Designing a minibinder against a MarR family regulator

The target, a DNA-binding MarR family transcriptional regulator from Hyphomicrobiales: MKKKASVDPNYCNNTVLRQATRRMGQLYDSIIAPSGLRATQLGLLTHVVSLGEPTMRELAEDMVMDQSALGHTLKPLERSGYLELIVDPQDRRARRIRLTQAGTRKFEDTLVLWKTAQDSFEAAFGAEKAAELRAVLTFLASDDFELAFNAPTPSAPGD

The starting minibinder, 63 residues long: SLREARRRFKRALRSGKGVREAFEEAADYARERGISRKALAAFILLVIHPNPETARELNEIIE

Predicted complex (target, then binder):
Amino acid sequence: MKKKASVDPNYCNNTVLRQATRRMGQLYDSIIAPSGLRATQLGLLTHVVSLGEPTMRELAEDMVMDQSALGHTLKPLERSGYLELIVDPQDRRARRIRLTQAGTRKFEDTLVLWKTAQDSFEAAFGAEKAAELRAVLTFLASDDFELAFNAPTPSAPGD
Amino acid sequence: SLREARRRFKRALRSGKGVREAFEEAADYARERGISRKALAAFILLVIHPNPETARELNEIIE
């Protein structure tokens, strides 16, 4: 009796992407574990370093996160002493996010583990294919794709 | 610091030095501060986002 032959959850672009994200996170976490950071935490630190003391809004936009989710992710790193919120010198009502000295040292130590994870990925997947994958994923995360995805379709009167 | 090593790498490239020479100069500075060659290369790859040709050369240098 054949009942589910036409149903494939992995045909959904979102489902397969989320499954891949979870697997990749598990693999990178296992290599990064000696640092005491998870891969998502390293990613957050990387974005802060790249932006150079961003506001919550700037960091959330760069990471494609809502600010509430970002706040939950920031709190453990702040509690561990790796990040601090500072008053924006040009707007005392705004806060900026900065790595502490301990956070900078932790980030630097973790980069070696990250490079090992990156090398393992590229050895298994192929360096050229990895670069192609990054380009595709970067496009999916971009404002250009969001605009294209949300572009209105023509509708007929009385539809 | 990694930030200063990055500046040295970029300055060397702007002066016309090849990727290997620029990296070795930055790596010498970084080593004196306890930063490994692998950590410096990872930082350049991850945070600076060099063009693909430079990224390929960096990976070859640290293999």
């Amino acid at each position: 009796m054949k009942k589910k032959a036409s149903v494939d959850p992995n045909y959904c672009n979102n489902t397969v992407l989320r499954q891949a994200t979870r697997r990749m996170g598990q693999l990178y976490d296992s290599i990064i574990a000696p640092s005491g950071l998870r891969a998502t935490q390293l990613g957050l630190l990387t974005h802060v370093v790249s932006l150079g003391e961003p506001t919550m809004r700037e960091l959330a936009e760069d990471m494609v996160m809502d600010q509430s989710a970002l706040g939950h992710t920031l709190k453990p790193l702040e509690r561990s002493g790796y990040l601090e919120l500072i008053v924006d010198p040009q707007d005392r009502r705004a806060r900026r996010i900065r790595l502490t000295q301990a956070g900078t040292r932790k980030f630097e130590d973790t980069l070696v583990l990250w490079k090992t994870a990156q090398d393992s990925f590229e050895a298994a997947f192929g360096a050229e294919k990895a670069a192609e994958l990054r380009a595709v994923l970067t496009f999916l995360a971009s404002d250009d794709f969001e605009l294209a995805f949300n572009a209105p379709t023509p509708s007929a009167p009385g539809d | 610091s990694l930030r200063e090593a990055r500046r040295r790498f970029k300055r060397a490239l702007r002066s016309g030095k090849g990727v290997r020479e620029a990296f070795e100069e930055a790596a010498d500075y970084a080593r004196e501060r306890g930063i490994s060659r692998k950590a410096l290369a990872a930082f350049i790859l991850l945070v600076i986002h060099p063009n693909p040709e430079t990224a390929r050369e960096l990976n070859e240098i640290i293999e």

The site on the target is mostly helical. It offers nonpolar V49, F107, L111, V112, W114 and A127, polar T46 and S50, charged E108, K115 and R134, and the loop residue G52.

All structures and outcomes here are computed, and none is measured in a laboratory. Each trial mutates the current lead, the best binder so far. At first that is the starting design, which has no reliable placement on the target.

Trial 1. What's the binding outcome of L46E with H49F? Prediction: a reduction. The binder gains a charge in helix 3 and a nonpolar ring in the following loop. Neither version docks convincingly, so contacts cannot explain the drop. The starting design stays.

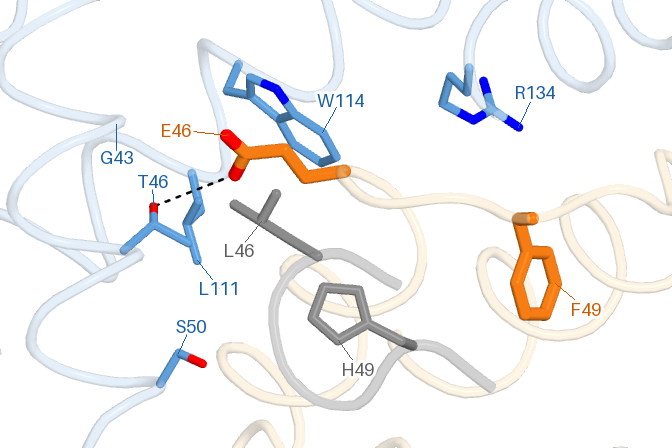
L46E and H49F near target T46, W114 and R134, with old side chains gray, new ones orange and target residues blue. Dashes in these pictures mark polar contacts in a single prediction; the text goes by what most predictions agree on, which may be fewer bonds.

Trial 2. Is the version with L2W, L45M, L46H and V47I a better binder than the current lead? Prediction: no, it's a poorer one. Binder helix 1 gains a bulky ring, and a stretch of helix 3 is reshaped. Placement remains uncertain, leaving no contacts to interpret, and the mutations are dropped.

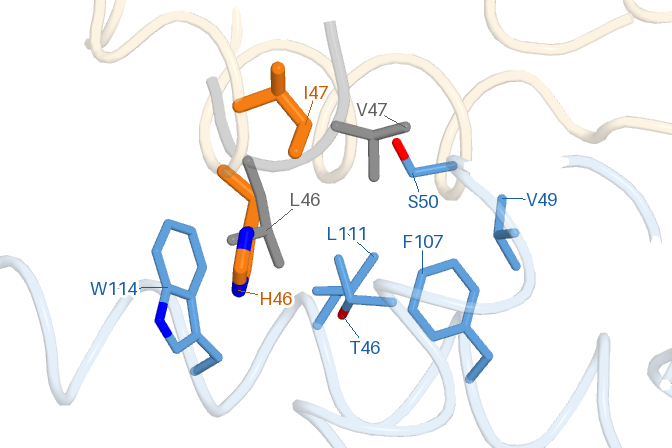
L46H and V47I beside target T46, V49, S50 and W114.

Trial 3. What happens to binding with L2Y and A42L? Prediction: it likely goes up sharply. The binder now has a defined position. Its Y2, in helix 1, rests against target V49 and E108 and hydrogen-bonds to E108. Its L42, in helix 3, nestles against target L111, V112 and K115. Leucine plausibly covers nonpolar surface that alanine cannot reach, while tyrosine supplies both a ring and a polar group, though their contributions cannot be separated here. Both are carried forward.

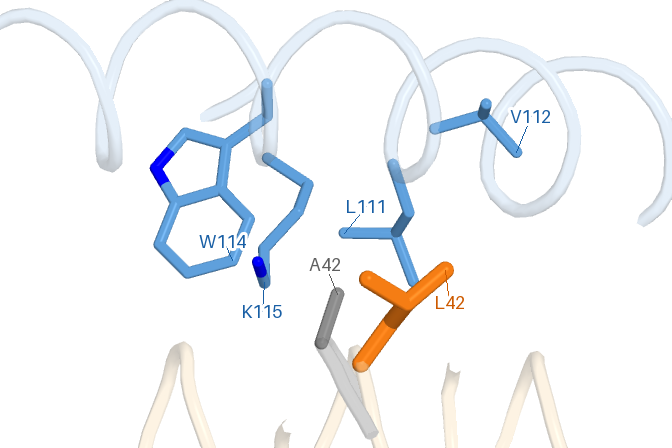
A42L among target L111, V112, W114 and K115.

Trial 4. Does the variant with Y2L and V47A show enhanced affinity over the current lead? Prediction: no, diminished. Binder L2 meets target V49 and F107 but gives up E108, hydrogen bond included. Binder V47 only grazes target T46 and S50, and alanine grazes S50 alone. Losing the E108 interaction seems the likelier cost. Neither mutation is kept.

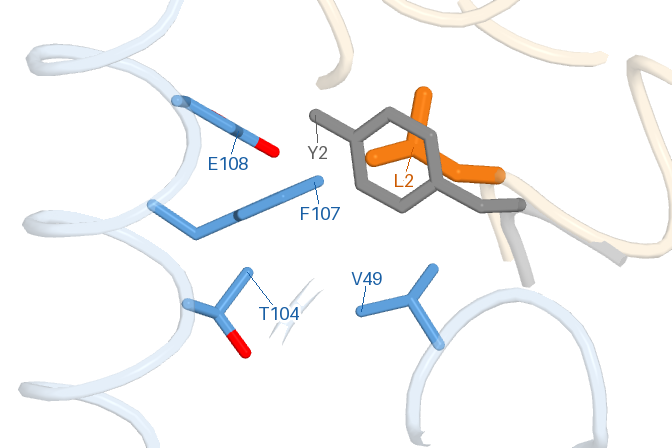
Y2L beside target V49, F107 and E108.

Trial 5. What are L42F, L45K, H49W and P52Y likely to do to binding? Prediction: likely diminish it greatly. In the current lead, binder L42 and L45 together cover target L111, V112, W114 and K115, while binder H49 and P52 brush target R134 and E128, respectively. The variant cannot be placed reliably and is discarded. Phenylalanine may crowd the patch, or the new lysine may repel target K115.

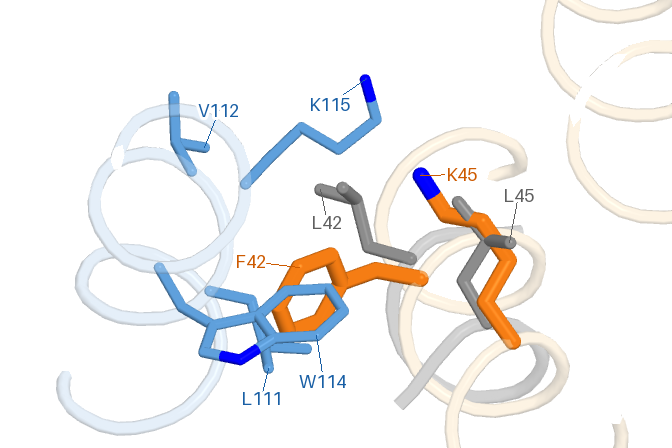
L42F and L45K, overlaid on the earlier design's pose, with target L111, V112, W114 and K115.

Trial 6. What's the binding outcome of Y2L, R3Q, L45I and L46Y? Prediction: a large reduction. Docking becomes uncertain, and the current lead stands. The mutations remove the binder tyrosine that bonds to target E108, alter the lightly engaged R3, and replace leucines lying against target W114. Any of these could contribute.

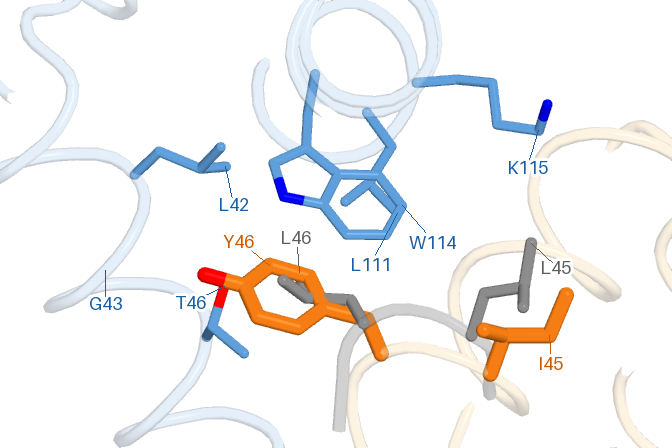
L46Y and L45I near target T46, L111, W114 and K115.

Trial 7. Is the version with F43L and P50A a better binder than the current lead? Prediction: no, it's far poorer. Binder F43, in helix 3, sits against target V49, S50 and F107, whereas the binder's loop residue P50 only skims target R134. The variant loses its defined position and is set aside. Leucine may fill the space less well than a broad ring, although removing proline could also loosen the loop.

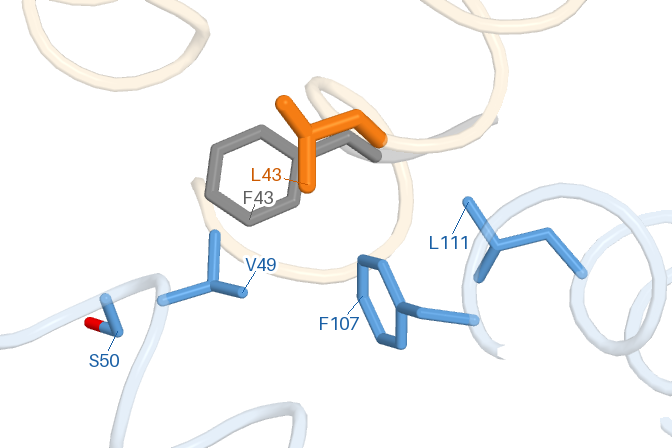
F43L beside target V49, S50, F107 and L111.

Trial 8. What happens to binding with L42N and L46E? Prediction: it likely falls steeply. Binder L42 lies on target L111, V112 and K115, and binder L46 on target T46 and W114. With polar replacements no dependable complex emerges, presumably because burying an amide and a carboxylate against largely nonpolar surface is costly. The leucines stay.

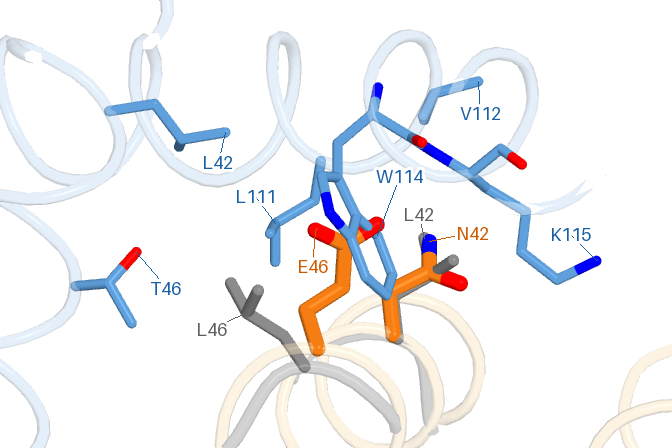
L46E and L42N, overlaid on the earlier design's pose, with target T46, L111, V112 and W114.

Trial 9. Does the variant with A39S, L45F, L46A and A55R show enhanced affinity over the current lead? Prediction: yes, enhanced. Binder S39 preserves contact with target E108, and binder F45 with target W114 and K115. The smaller A46 releases target T46 but still meets W114. In binder helix 4, R55 forms a new salt bridge with target E122, despite nearing the like-charged R134, and binder I62 settles against target K115. The bridge or a better fit around W114 may explain the gain. All four mutations are kept.

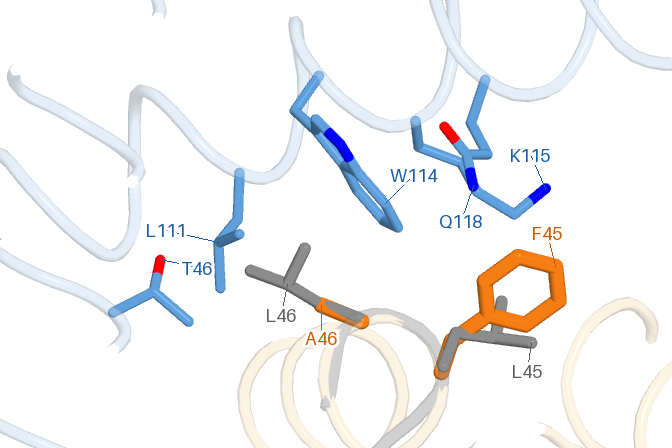
L45F and L46A near target T46, W114 and K115.

Trial 10. What are R6L and L42A likely to do to binding? Prediction: likely diminish it severely. Binder R6, in helix 1, hydrogen-bonds to target S50, which a leucine side chain cannot do. Alanine at binder position 42 is probably too short to cover target L111, V112 and K115. Either loss might explain why the variant no longer docks clearly, and it is dropped.

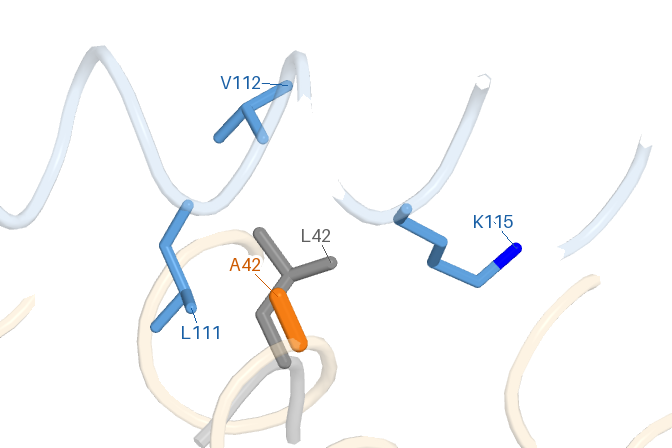
L42A facing target L111, V112 and K115.

Trial 11. What's the binding outcome of Y2H with R55H? Prediction: a large reduction. The binder's placement becomes unreliable. Histidine is shorter than tyrosine and mostly uncharged, so it may reproduce neither binder Y2's hydrogen bond to target E108 nor binder R55's salt bridge to target E122. The current lead is unchanged.

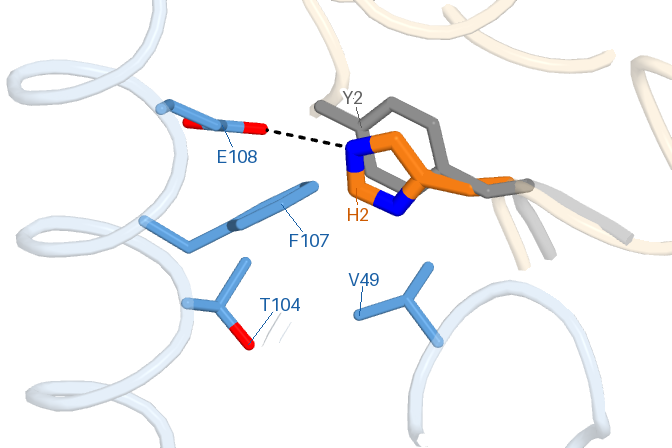
Y2H beside target V49, F107 and E108.

Trial 12. Is the version with R3P and I48T a better binder than the current lead? Prediction: yes, it's the better binder. Binder R3 hydrogen-bonds to the backbone of target L51, whereas proline merely brushes target V49, S50 and G52. Binder loop position 48 has no lasting contact either way, and binder R6 stops pressing against target S50, though it remains hydrogen-bonded. The contacts don't explain the gain; proline may suit the first turn of helix 1. Both mutations are adopted.

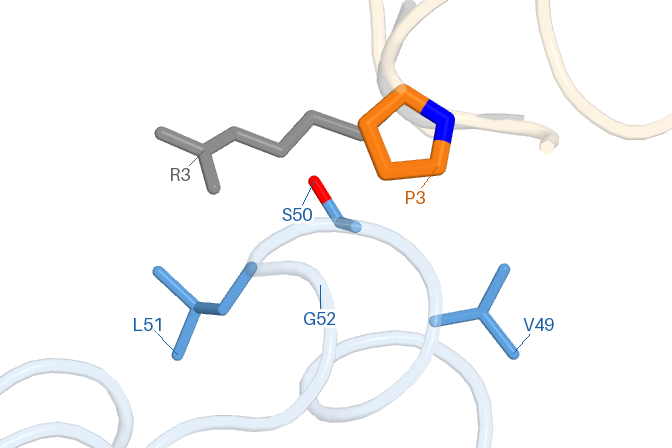
R3P near target V49, S50, L51 and G52.

Trial 13. What happens to binding with P3R, L42M, F43L and I62M? Prediction: it likely drops a long way. The variant has no trustworthy placement and is discarded. Binder P3 and I62 touch the target only lightly, so suspicion falls on binder L42 and F43, which cover target V49, F107, L111 and V112. Their replacements are also nonpolar, suggesting that shape matters here as well.

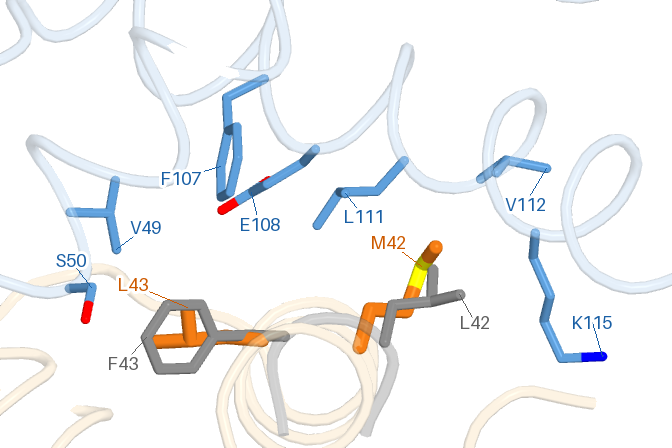
L42M and F43L against target V49, F107, L111 and V112.

Trial 14. Does the variant with Y2W, R6K, F45Y and A46L show enhanced affinity over the current lead? Prediction: no, comparable. Binder W2 adds target F107 but lacks the hydrogen bond to E108. Binder Y45 keeps target W114 and K115, and binder L46 regains target T46. Meanwhile, binder K6 lets go of target S50, and binder H49 of target R134. Gains and losses may cancel, and the current lead stays.

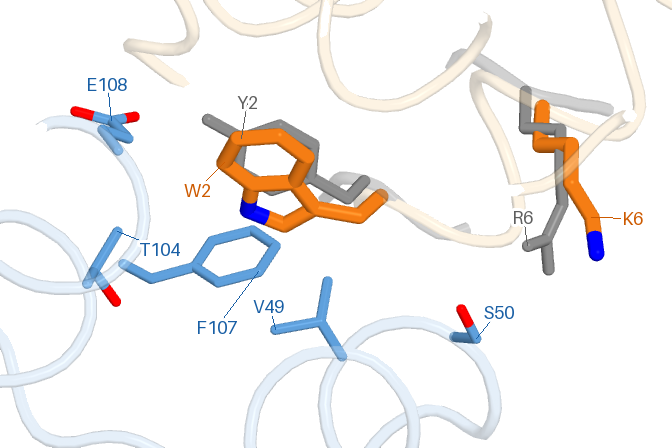
Y2W and R6K near target V49, S50, F107 and E108.

Trial 15. What are Y2H, F43V, F45V and H49D likely to do to binding? Prediction: likely diminish it greatly. Binder H2 loses target E108, binder V43 only grazes the target, and binder V45 keeps target W114 but loses K115. Hydrogen bonds from binder R6 and N59 also vanish. Binder D49 gains a salt bridge to target R134, binder S39 a hydrogen bond to target E108, and binder V47 closer contact with target S50. These apparently cannot make up for the losses, so nothing is kept.

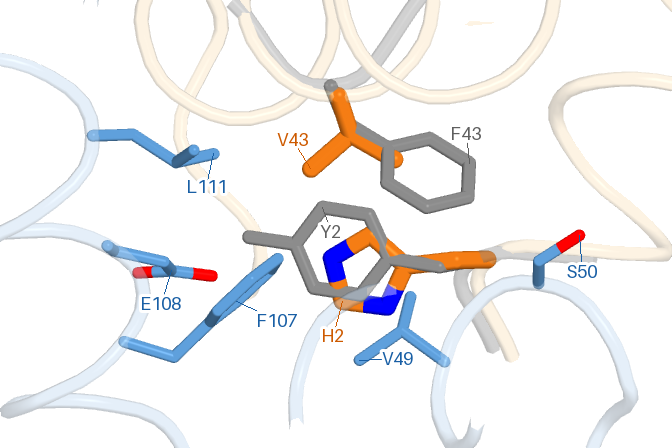
F43V and Y2H near target V49, F107, E108 and L111.

Trial 16. What's the binding outcome of R6L with P52E? Prediction: an improvement. Binder L6 gives up arginine's hydrogen bonds to target S50, and binder position 52, in helix 4, has no persistent contact before or after, so the contacts leave the gain unexplained. Both mutations are carried forward. Since R6L is tolerated here, L42A becomes the likelier culprit in trial 10.

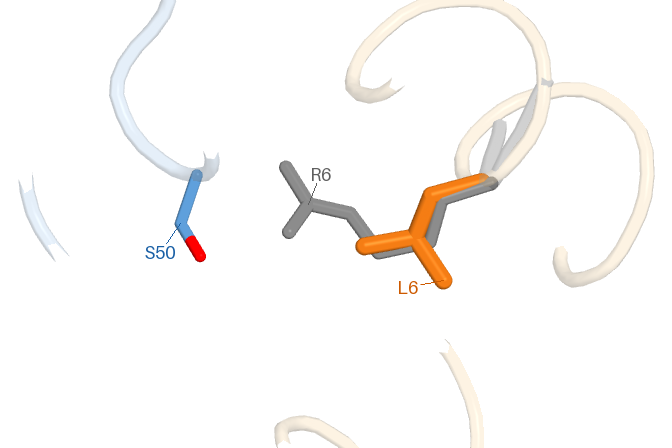
R6L with target S50.

Trial 17. Is the version with A46I and N59Y a better binder than the current lead? Prediction: no, it's much poorer. Binder I46 reaches target T46 and L111 as well as W114. In binder helix 4, Y59 trades asparagine's hydrogen bond to target K115 for glancing contact with K115 and D119, and binder H49 leaves target R134. The lost bond, or an awkward fit of the beta-branched isoleucine, may outweigh the added contact. Neither mutation is kept.

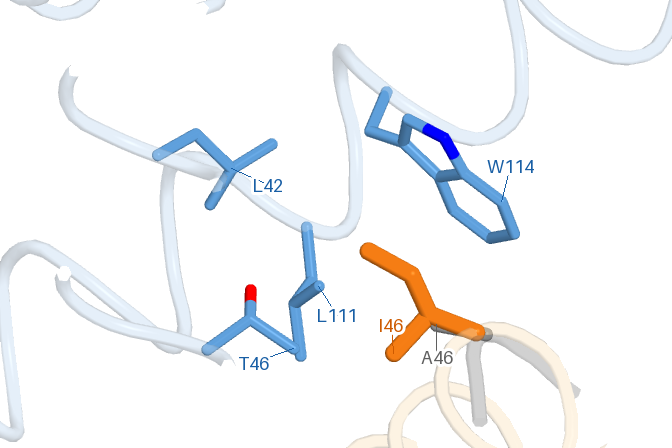
A46I among target L42, T46, L111 and W114.

The best design overall comes from trial 16. It carries L2Y, R3P, R6L, A39S, A42L, L45F, L46A, I48T, P52E and A55R, has a confidently modelled interface, and is predicted to bind far better than the starting design.

Its sequence: SYPEALRRFKRALRSGKGVREAFEEAADYARERGISRKSLALFIFAVTHPNEETRRELNEIIE

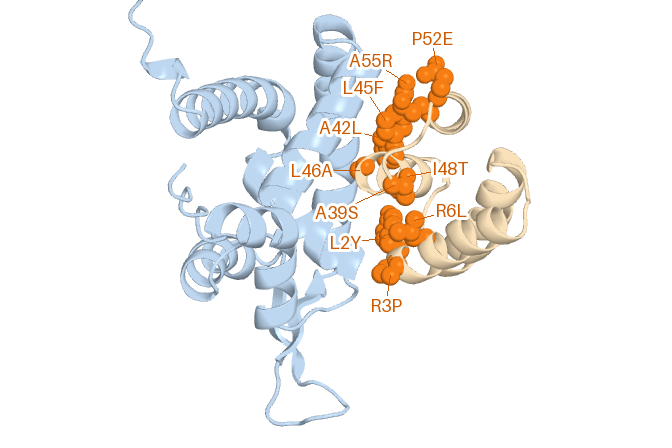
The final complex, with the target pale blue, the binder pale orange, and side chains that differ from the start as orange spheres.

So what does this target want from a binder? The predictions favor a well-fitted nonpolar face on binder helix 3: leucine at 42 against target L111, V112 and K115; phenylalanine at 43 against target V49, S50 and F107; and an aromatic ring at 45 against target W114 and K115. Alanine suits binder position 46, beside target W114, and leucine appears tolerable there.

Around that face, they favor binder Y2, which both covers target V49 and hydrogen-bonds to E108, along with small S39 beside target E108, H49 against target R134, and N59 hydrogen-bonding to target K115.

They disfavor variants that replace binder L42 or F43, put leucine or histidine at position 2, or bring charge to 45 or 46. Because every trial combines mutations, these preferences are inferences, and added contacts alone do not guarantee better predicted binding.